# Mutating a nanobody against 3-oxoadipate enol-lactonase

The target is 3-oxoadipate enol-lactonase from Alphaproteobacteria.

Target sequence: MLAVSRNGRILNAAFRPARGSAPVLAFSNSLGTDFRIWDDLVTRLPGDWGLLRYDTAGHGLSPGGLGMSIDDHGDDLVALFDAFGIERAVIVGLSVGGLIAQSVAIRHGARVAGLVLSNTGMKIGTPEIWNGRAEAIRTGGMDAIGDATMERWFSRAFREGRPAELLRWRTMLVHTPADSYIALGSAIRDADYRDRAGAISVPVLCIAGSEDSATPPETLRALAAAIPGATCEEIAGVGHLPCIEVPDKVAEIVASLVERVTT

Starting nanobody, numbered sequentially along the chain: QVQLQESGGGLVQAGGSLRLSCAASGSISSFFYLGWYRQAPGKQRELVAVIIDKVIAYADSVKGRFTISRDNAKNTVYLQMDSLRPEDTAVYYCNAHLDSEAGEPYWGQGTQVTVSS

This is the structural model for those sequences.
């Protein structure tokens, strides 16, 4: 793990350089998570691929995150590319990480080789949902949203069959600083790429979970429809975090996108 | 297909009380997110009060004066408004969501509350 500073901002990151001409993948996390959500997935990827993981500002071991837009978070990712000497990468973005990935592809398209957009959309939620969640957190702390978030993130089969994992991920969520979570939620509230996603010209593959109540499959199909040449894969019986629930299947899907990019 | 209809608005003097009701055309017991919002002329719609699962939250401007509640048997959400102030003047909207971040919420048509000084 490395602390990377650009313009006074510290970002907690882990980078494994590609060997030879192998591709580099960069991972952008969901709200209320840190980069540990990718742990199982990355063990299933080829050992010669470059891998960049980082904690979103205000999450995990990355301080700050207040007053940032999604475009500002995208600039953080590009700053990490600069710091690690990454000219171009495939970005794997989950939820808010999918919004960040869209921002980078739109605004810094030369740095993007392709996108895997998981459980995300061009416009996520409404101001009422995000402002209401912020008020619940201000009233009861992060623990106030703990149980509802577990129901939103994970399929019923996961929640009933893997209770130790559920508690582990709930713990990650509620350890997130409340003001940083609210700030990233506000960035999501204010983001809308519906008029700009059509400018994305790199290969794109969307991942949907059939049990995802936060970003249902229809949202991912709409995202894929807005981007020329994009496709969408729906995983049956899976919720909002398929990298946790079905890392083997997600690895297959990621590899298929990388194959399109390298041929 | 749940429809929401607000009632109970009107004109009241400062310091007075009103009770708003939001009647749903179907069951509200499965909604994770039930709320009241308001919009004053020339302002953005703002949160007033919300029930999220087991948590009730209020905007700072109404805390201690307003109470949100639900009656699942009547499929109704209430907003009890006490110690009303002129700045509470707005159209009040009932709002409901399933536990989803992607769809549009259900909204009522709104009810006017006017607080005279």
């Amino acid at each position: 793990m490395l602390a990377v500073s650009r313009n006074g901002r510290i970002l907690n990151a882990a980078f494994r350089p590609a060997r030879g001409s192998a591709p580099v993948l960069a991972f952008s996390n969901s709200l209320g998570t840190d980069f540990r959500i990718w742990d199982d997935l990355v063990t299933r990827l080829p050992g010669d691929w470059g891998l960049l993981r980082y904690d979103t500002a205000g999450h995990g071991l990355s301080p700050g995150g207040l007053g940032m837009s999604i475009d500002d978070h995208g600039d953080d990712l590009v700053a990490l590319f600069d710091a690690f000497g990454i000219e171009r990468a495939v970005i794997v973005g989950l939820s808010v990480g999918g919004l960040i990935a869209q921002s980078v592809a739109i605004r810094h398209g030369a740095r993007v080789a392709g996108l895997v957009l998981s459980n995300t959309g061009m416009k996520i939620g409404t101001p009422e949902i995000w402002n209401g969640r912020a008020e619940a957190i201000r009233t009861g702390g992060m623990d106030a949203i703990g149980d509802a978030t577990m129901e939103r993130w994970f399929s019923r089969a996961f929640r009933e069959g893997r209770p130790a994992e559920l508690l582990r991920w709930r713990t990650m969520l509620v350890h997130t600083p409340a003001d940083s979570y609210i700030a990233l939620g506000s960035a999501i509230r204010d983001a809308d790429y519906r008029d700009r996603a059509g400018a994305i010209s790199v290969p794109v593959l969307c991942i949907a979970g059939s049990e995802d109540s936060a970003t249902p499959p229809e949202t991912l199909r709409a995202l894929a429809a807005a981007i020329p040449g994009a496709t969408c894969e729906e995983i049956a019986g899976v919720g909002h975090l398929p990298c946790i629930e079905v890392p083997d299947k997600v690895a297959e899907i990621v590899a298929s996108l990388v194959e399109r990019v390298t041929t | 297909q749940v429809q929401l209809q607000e009632s109970g608005g009107g004109l009241v003097q400062a310091g007075g009380s009103l009770r708003l009701s939001c009647a749903a055309s179907g069951s509200i017991s499965s909604f994770f997110y039930l709320g009241w919002y308001r919009q004053a002329p020339g302002k953005q719609r703002e949160l007033v009060a919300v029930i999220i699962d087991k948590v009730i939250a209020y905007a700072d401007s109404v805390k201690g004066r307003f109470t949100i509640s639900r009656d699942n048997a009547k499929n109704t959400v209430y907003l009890q408004m006490d110690s009303l102030r002129p700045e509470d003047t707005a159209v009040y909207y009932c709002n409901a969501h399933l536990d989803s971040e992607a769809g549009e919420p259900y909204w009522g048509q709104g009810t006017q509350v006017t607080v005279s000084s």

All structures and outcomes here come from computed predictions of the interface, not from measurements of binding.

## 1. What does A102I do in CDR3?

Result: A102I is computed to be unfavorable. In the parent sequence, meaning the best design so far, binder Ala102 forms a backbone hydrogen bond with target Ala214 and rests against Pro216. The mutant cannot be placed reliably on the target. Isoleucine's branched side chain may be too bulky for such a close approach, and Ala102 stays.

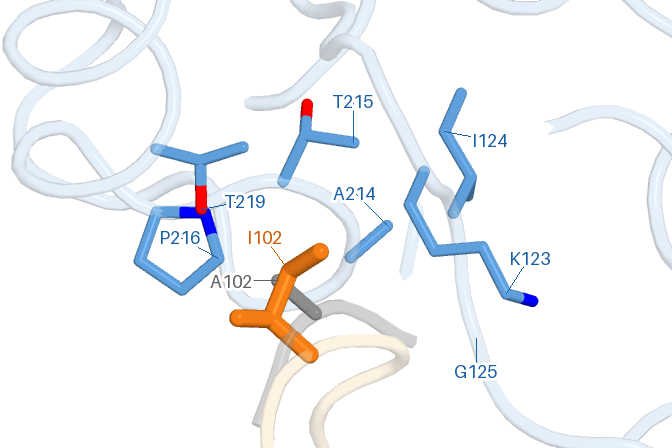
A102I near target Ala214, Thr215 and Pro216, with the old side chain gray, the new one orange and target residues blue. Each close-up shows one of several predicted models, with close polar atoms joined by dashes; the text goes by what most predictions agree on, which may be fewer bonds.

## 2. How do F32Y and Y33L together affect CDR1?

Result: The pair is expected to help, and this mutant becomes the parent sequence. Binder Phe32 has no consistent target contact, whereas Tyr32 lies against target Ile129 and hydrogen-bonds to Arg133. Leu33 keeps the Ile129 contact made by Tyr33.

Binder Ile52 also reaches Arg133, and His97 gains a hydrogen bond to target Thr126. These gains apparently outweigh losses in CDR3: Asp99's salt bridge to target Arg152, and the hydrogen bonds from Ser100 and Glu101 to the target backbone. Neither mutation can be credited alone.

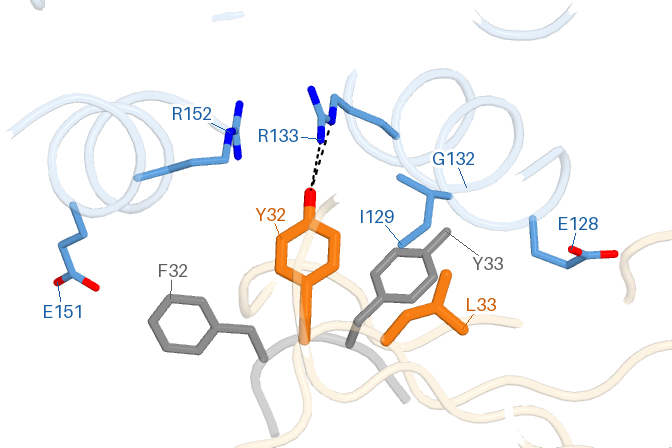
F32Y and Y33L near target Glu128, Ile129, Gly132 and Arg133.

## 3. What follows from combining Y32W in CDR1 with D99E in CDR3?

Result: Together they are expected to hurt, so neither is kept. Binder Trp32 touches target Ile129 and Arg133 but lacks tyrosine's hydrogen bond. Asp99 only grazes the target, while the longer Glu99 brings its negative charge close to target Glu151. Repulsion or the missing hydrogen bond could be responsible, and a new salt bridge from binder Lys54 to target Asp147 does not compensate.

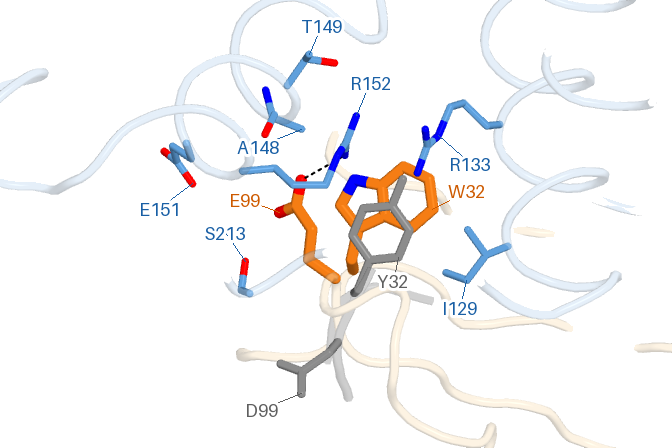
Y32W and D99E near target Ile129, Arg133, Glu151 and Arg152.

## 4. How does D53F fare in CDR2?

Result: The mutation is computed to be unfavorable, and Asp53 is retained. In the parent sequence this binder residue sits against target Ala148, but with phenylalanine no dependable binding arrangement emerges. The ring adds bulk and removes a negative charge, and either change could matter.

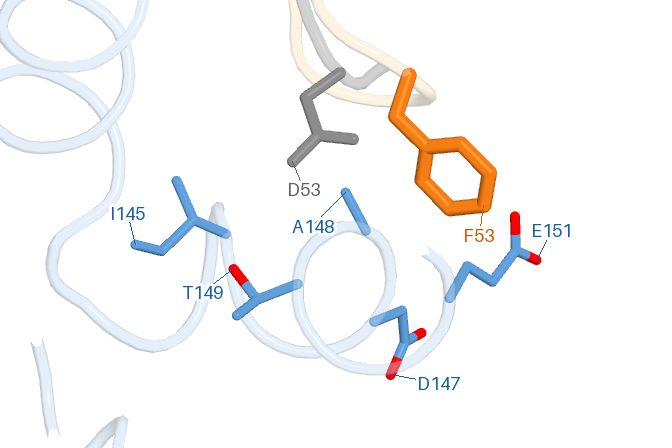
D53F near target Ile145, Asp147, Ala148 and Glu151.

## 5. What is the effect of I56V in CDR2?

Result: I56V is computed to be roughly neutral, leaving the parent sequence as it is. At binder position 56, isoleucine and valine alike only brush target Thr139. Trimming one carbon from a side chain so peripheral plausibly costs little.

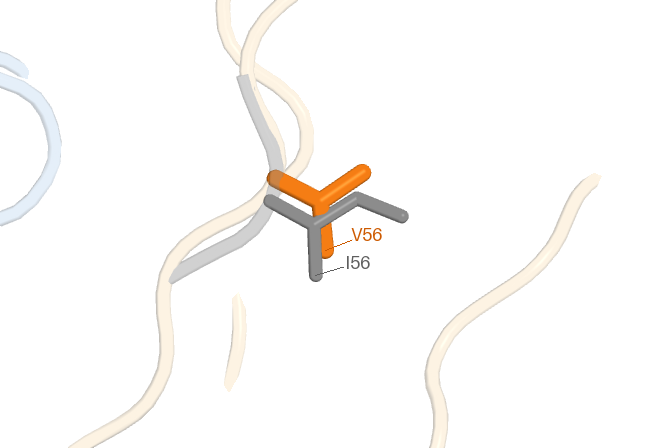
I56V, with no target residue close enough to be drawn.

## 6. What happens when D53G in CDR2 joins H97F in CDR3?

Result: This mutant is expected to hurt greatly and is dropped. Binder Asp53 normally meets target Ala148, while His97 hydrogen-bonds to Thr126 and lies against Glu128 and Ile129. Glycine removes the first side chain, and phenylalanine cannot make the hydrogen bond of the second. The modelled complex becomes uncertain, and the blame cannot be divided between the mutations.

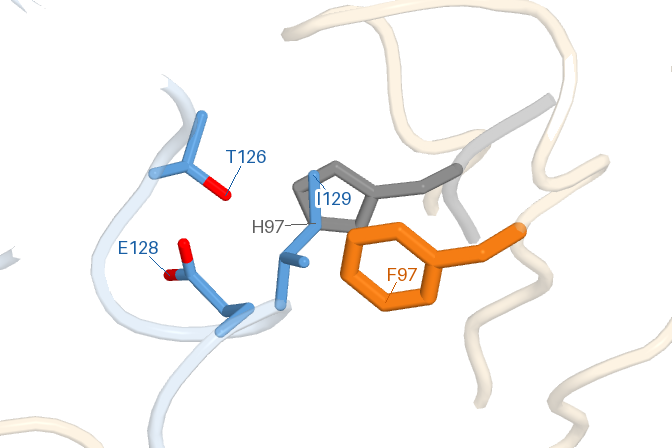
H97F near target Thr126, Glu128 and Ile129.

## 7. Where does D53Q in CDR2 lead?

Result: The change is computed to be strongly unfavorable, and it is not adopted. Glutamine is polar like aspartate, but longer and uncharged. In place of binder Asp53's contact with target Ala148, the prediction offers no trustworthy placement. Taken with the phenylalanine and glycine mutants, this suggests a need for aspartate's charge, its compact shape or both.

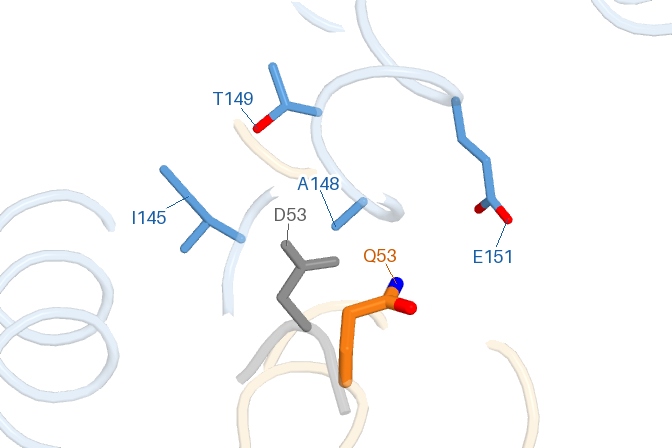
D53Q near target Ile145, Ala148, Thr149 and Glu151.

## 8. What does H97K do in CDR3?

Result: A large penalty comes with H97K, which is expected to hurt, so His97 stays. Lysine might seem a match for target Glu128, yet the mutant finds no convincing position on the target. Binder His97 combines a hydrogen bond to Thr126 with a flat ring against Glu128 and Ile129. Probably neither flexible lysine nor nonpolar phenylalanine can fill both roles.

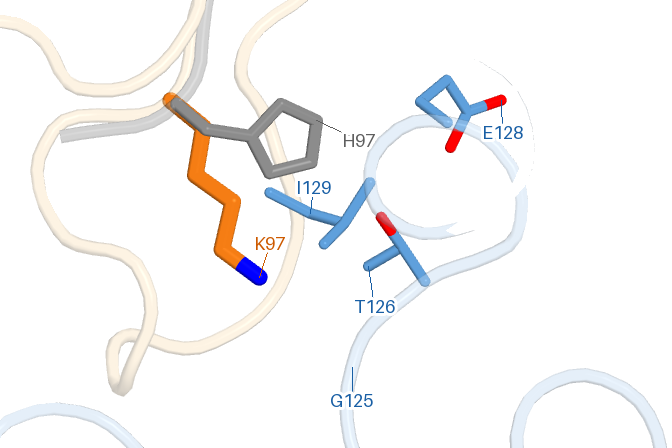
H97K laid onto the earlier design's pose, near target Thr126, Glu128 and Ile129.

## 9. How does the interface respond to S100T in CDR3?

Result: S100T is computed to be favorable and enters the parent sequence. Binder Ser100 skims target Ile129, Arg133, Arg152, Ser213 and Ala214, whereas Thr100 lightly touches Ser213 and Pro216. Meanwhile, binder Tyr32 loses its contacts with Ile129 and Arg133, and His97 leaves Glu128. The contacts do not explain the gain, though threonine's branching may steady the loop.

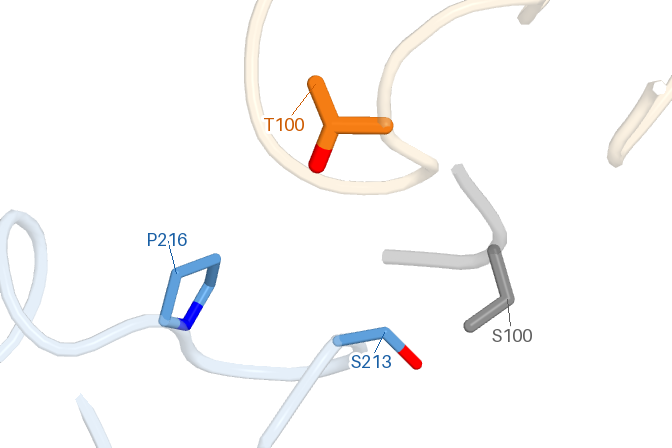
S100T near target Ser213 and Pro216, with the old binder laid onto the new pose.

## 10. What comes of I56T in CDR2?

Result: This mutation is expected to hurt and is set aside. Binder Thr56, like isoleucine, makes only glancing contact with target Thr139. Elsewhere, binder Asp53 and Glu101 lose the salt bridges they make to target Arg152 in the current parent sequence, although Asp99 gains one. Since similarly sized valine is tolerated, threonine's polarity may be disturbing CDR2 indirectly.

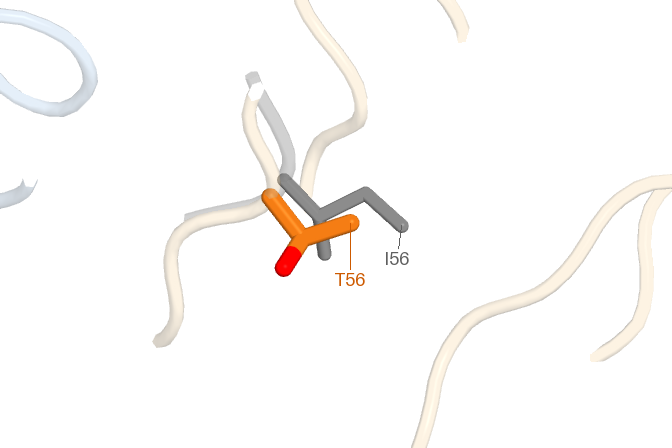
I56T, with no target residue near enough to appear.

## 11. How does G103L play out in CDR3?

Result: G103L is computed to be highly unfavorable, so Gly103 remains. Leucine, like glycine, scarcely reaches target Thr126, but the binder shifts on the target. Binder Glu101 loses its salt bridges to target Arg133 and Arg152, and Ala102 leaves Pro216, even as Tyr32 recovers its earlier contacts. The loop may need a backbone shape that glycine adopts most easily.

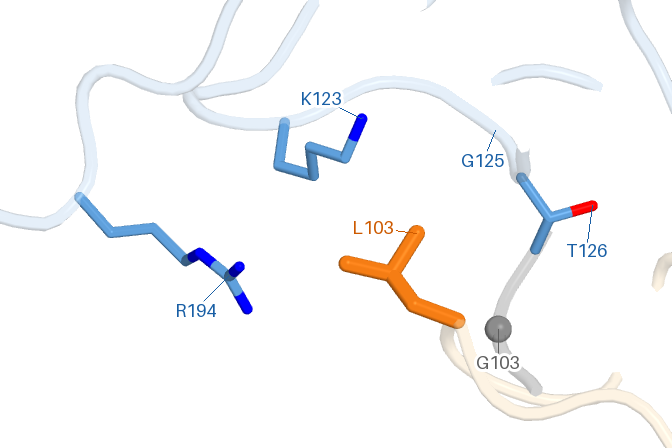
G103L near target Lys123, Gly125, Thr126 and Arg194.

## 12. What difference does E101D make in CDR3?

Result: Shortening this acid is expected to hurt, and Glu101 is kept. Binder Glu101 lies against target Ile129 and Ala214 and forms salt bridges with Arg133 and Arg152. Asp101 retains Arg133 and Ala214 and adds a backbone hydrogen bond to Gly125, but gives up Ile129 and Arg152. Binder Asp53 also loses its bridge to Arg152. The charge is unchanged, so reach seems to matter.

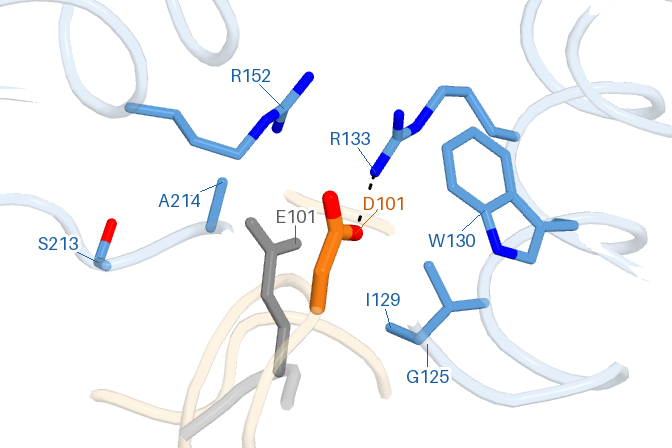
E101D near target Gly125, Ile129, Arg133, Arg152 and Ala214.

## 13. What do Y32E and L33F do together in CDR1?

Result: The combination is computed to be very unfavorable and goes no further. In the parent sequence, binder Tyr32 just grazes target Ser213, and Leu33 rests on Ile129. The mutant has no reliably predicted fit. Glu32 might be repelled by nearby acids such as target Glu151, or Phe33 might crowd the Ile129 helix, but their effects cannot be separated.

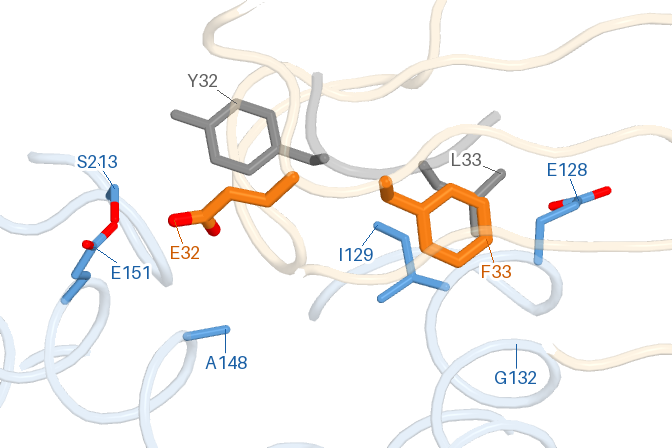
Y32E and L33F near target Glu128, Ile129, Glu151 and Ser213.

## 14. What is the outcome of G103S in CDR3?

Result: Serine here is expected to hurt considerably, and the parent sequence stands. Contact between binder position 103 and target Thr126 remains marginal. Binder Glu101 again loses its salt bridge to target Arg152, and Val55 leaves Ala144, while Tyr32 regains Ile129. With both small polar serine and large nonpolar leucine disfavored, glycine's backbone freedom is the likelier requirement.

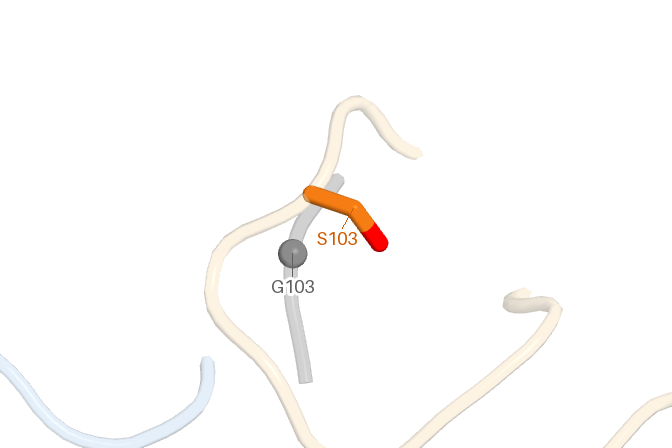
G103S, with no target residue within drawing range.

## 15. How does Y32M change CDR1?

Result: Y32M is computed to be strongly favorable and is carried forward. Where binder Tyr32 only brushes target Ser213, Met32 settles against it. Binder Thr100 now also sits firmly against Ser213 and Pro216, and Lys54 gains contact with target Ala148. A slender, flexible, uncharged side chain may let these loops seat more closely than an aromatic ring allows.

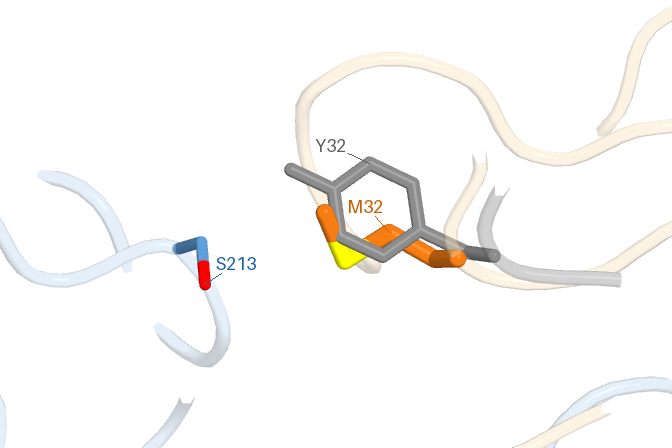
Y32M beside target Ser213.

## What does this target want from a binder?

The best design carries F32M, Y33L and S100T. It is computed to be far more favorable than the starting nanobody, and its interface is predicted with confidence.

Final sequence: QVQLQESGGGLVQAGGSLRLSCAASGSISSFMLLGWYRQAPGKQRELVAVIIDKVIAYADSVKGRFTISRDNAKNTVYLQMDSLRPEDTAVYYCNAHLDTEAGEPYWGQGTQVTVSS

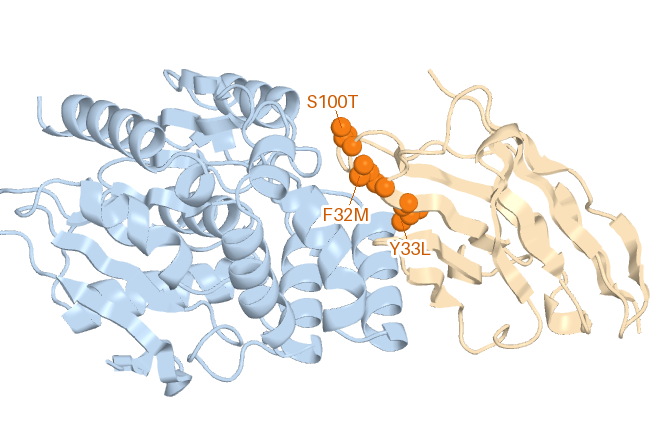
The final complex, with the target pale blue, the binder pale orange and side chains that differ from the start shown as orange spheres.

The predictions favor acids facing target Arg133 and Arg152. Binder Asp53 and Glu101 each form salt bridges with these arginines in the final model, and even aspartate is an inferior substitute at 101. Target Glu151 pairs with binder Lys54, so added negative charge near it looks risky.

Along the target's helices, binder Leu33, Ile52 and His97 gather around Ile129, with histidine also hydrogen-bonding to Thr126. Val55 covers target Ala136, Thr139 and Ala144. Framework Tyr37 and Trp107 meet target Glu128, and Leu47 meets Glu135, though these framework positions are untested.

At the target loop bearing Ser213 and Pro216, the predictions favor flexible Met32, compact Thr100 and small Ala102, with Gly103 apparently preserving the shape of CDR3. They disfavor replacing Asp53 or His97, adding bulk at 102, introducing a side chain at 103, or making position 56 polar.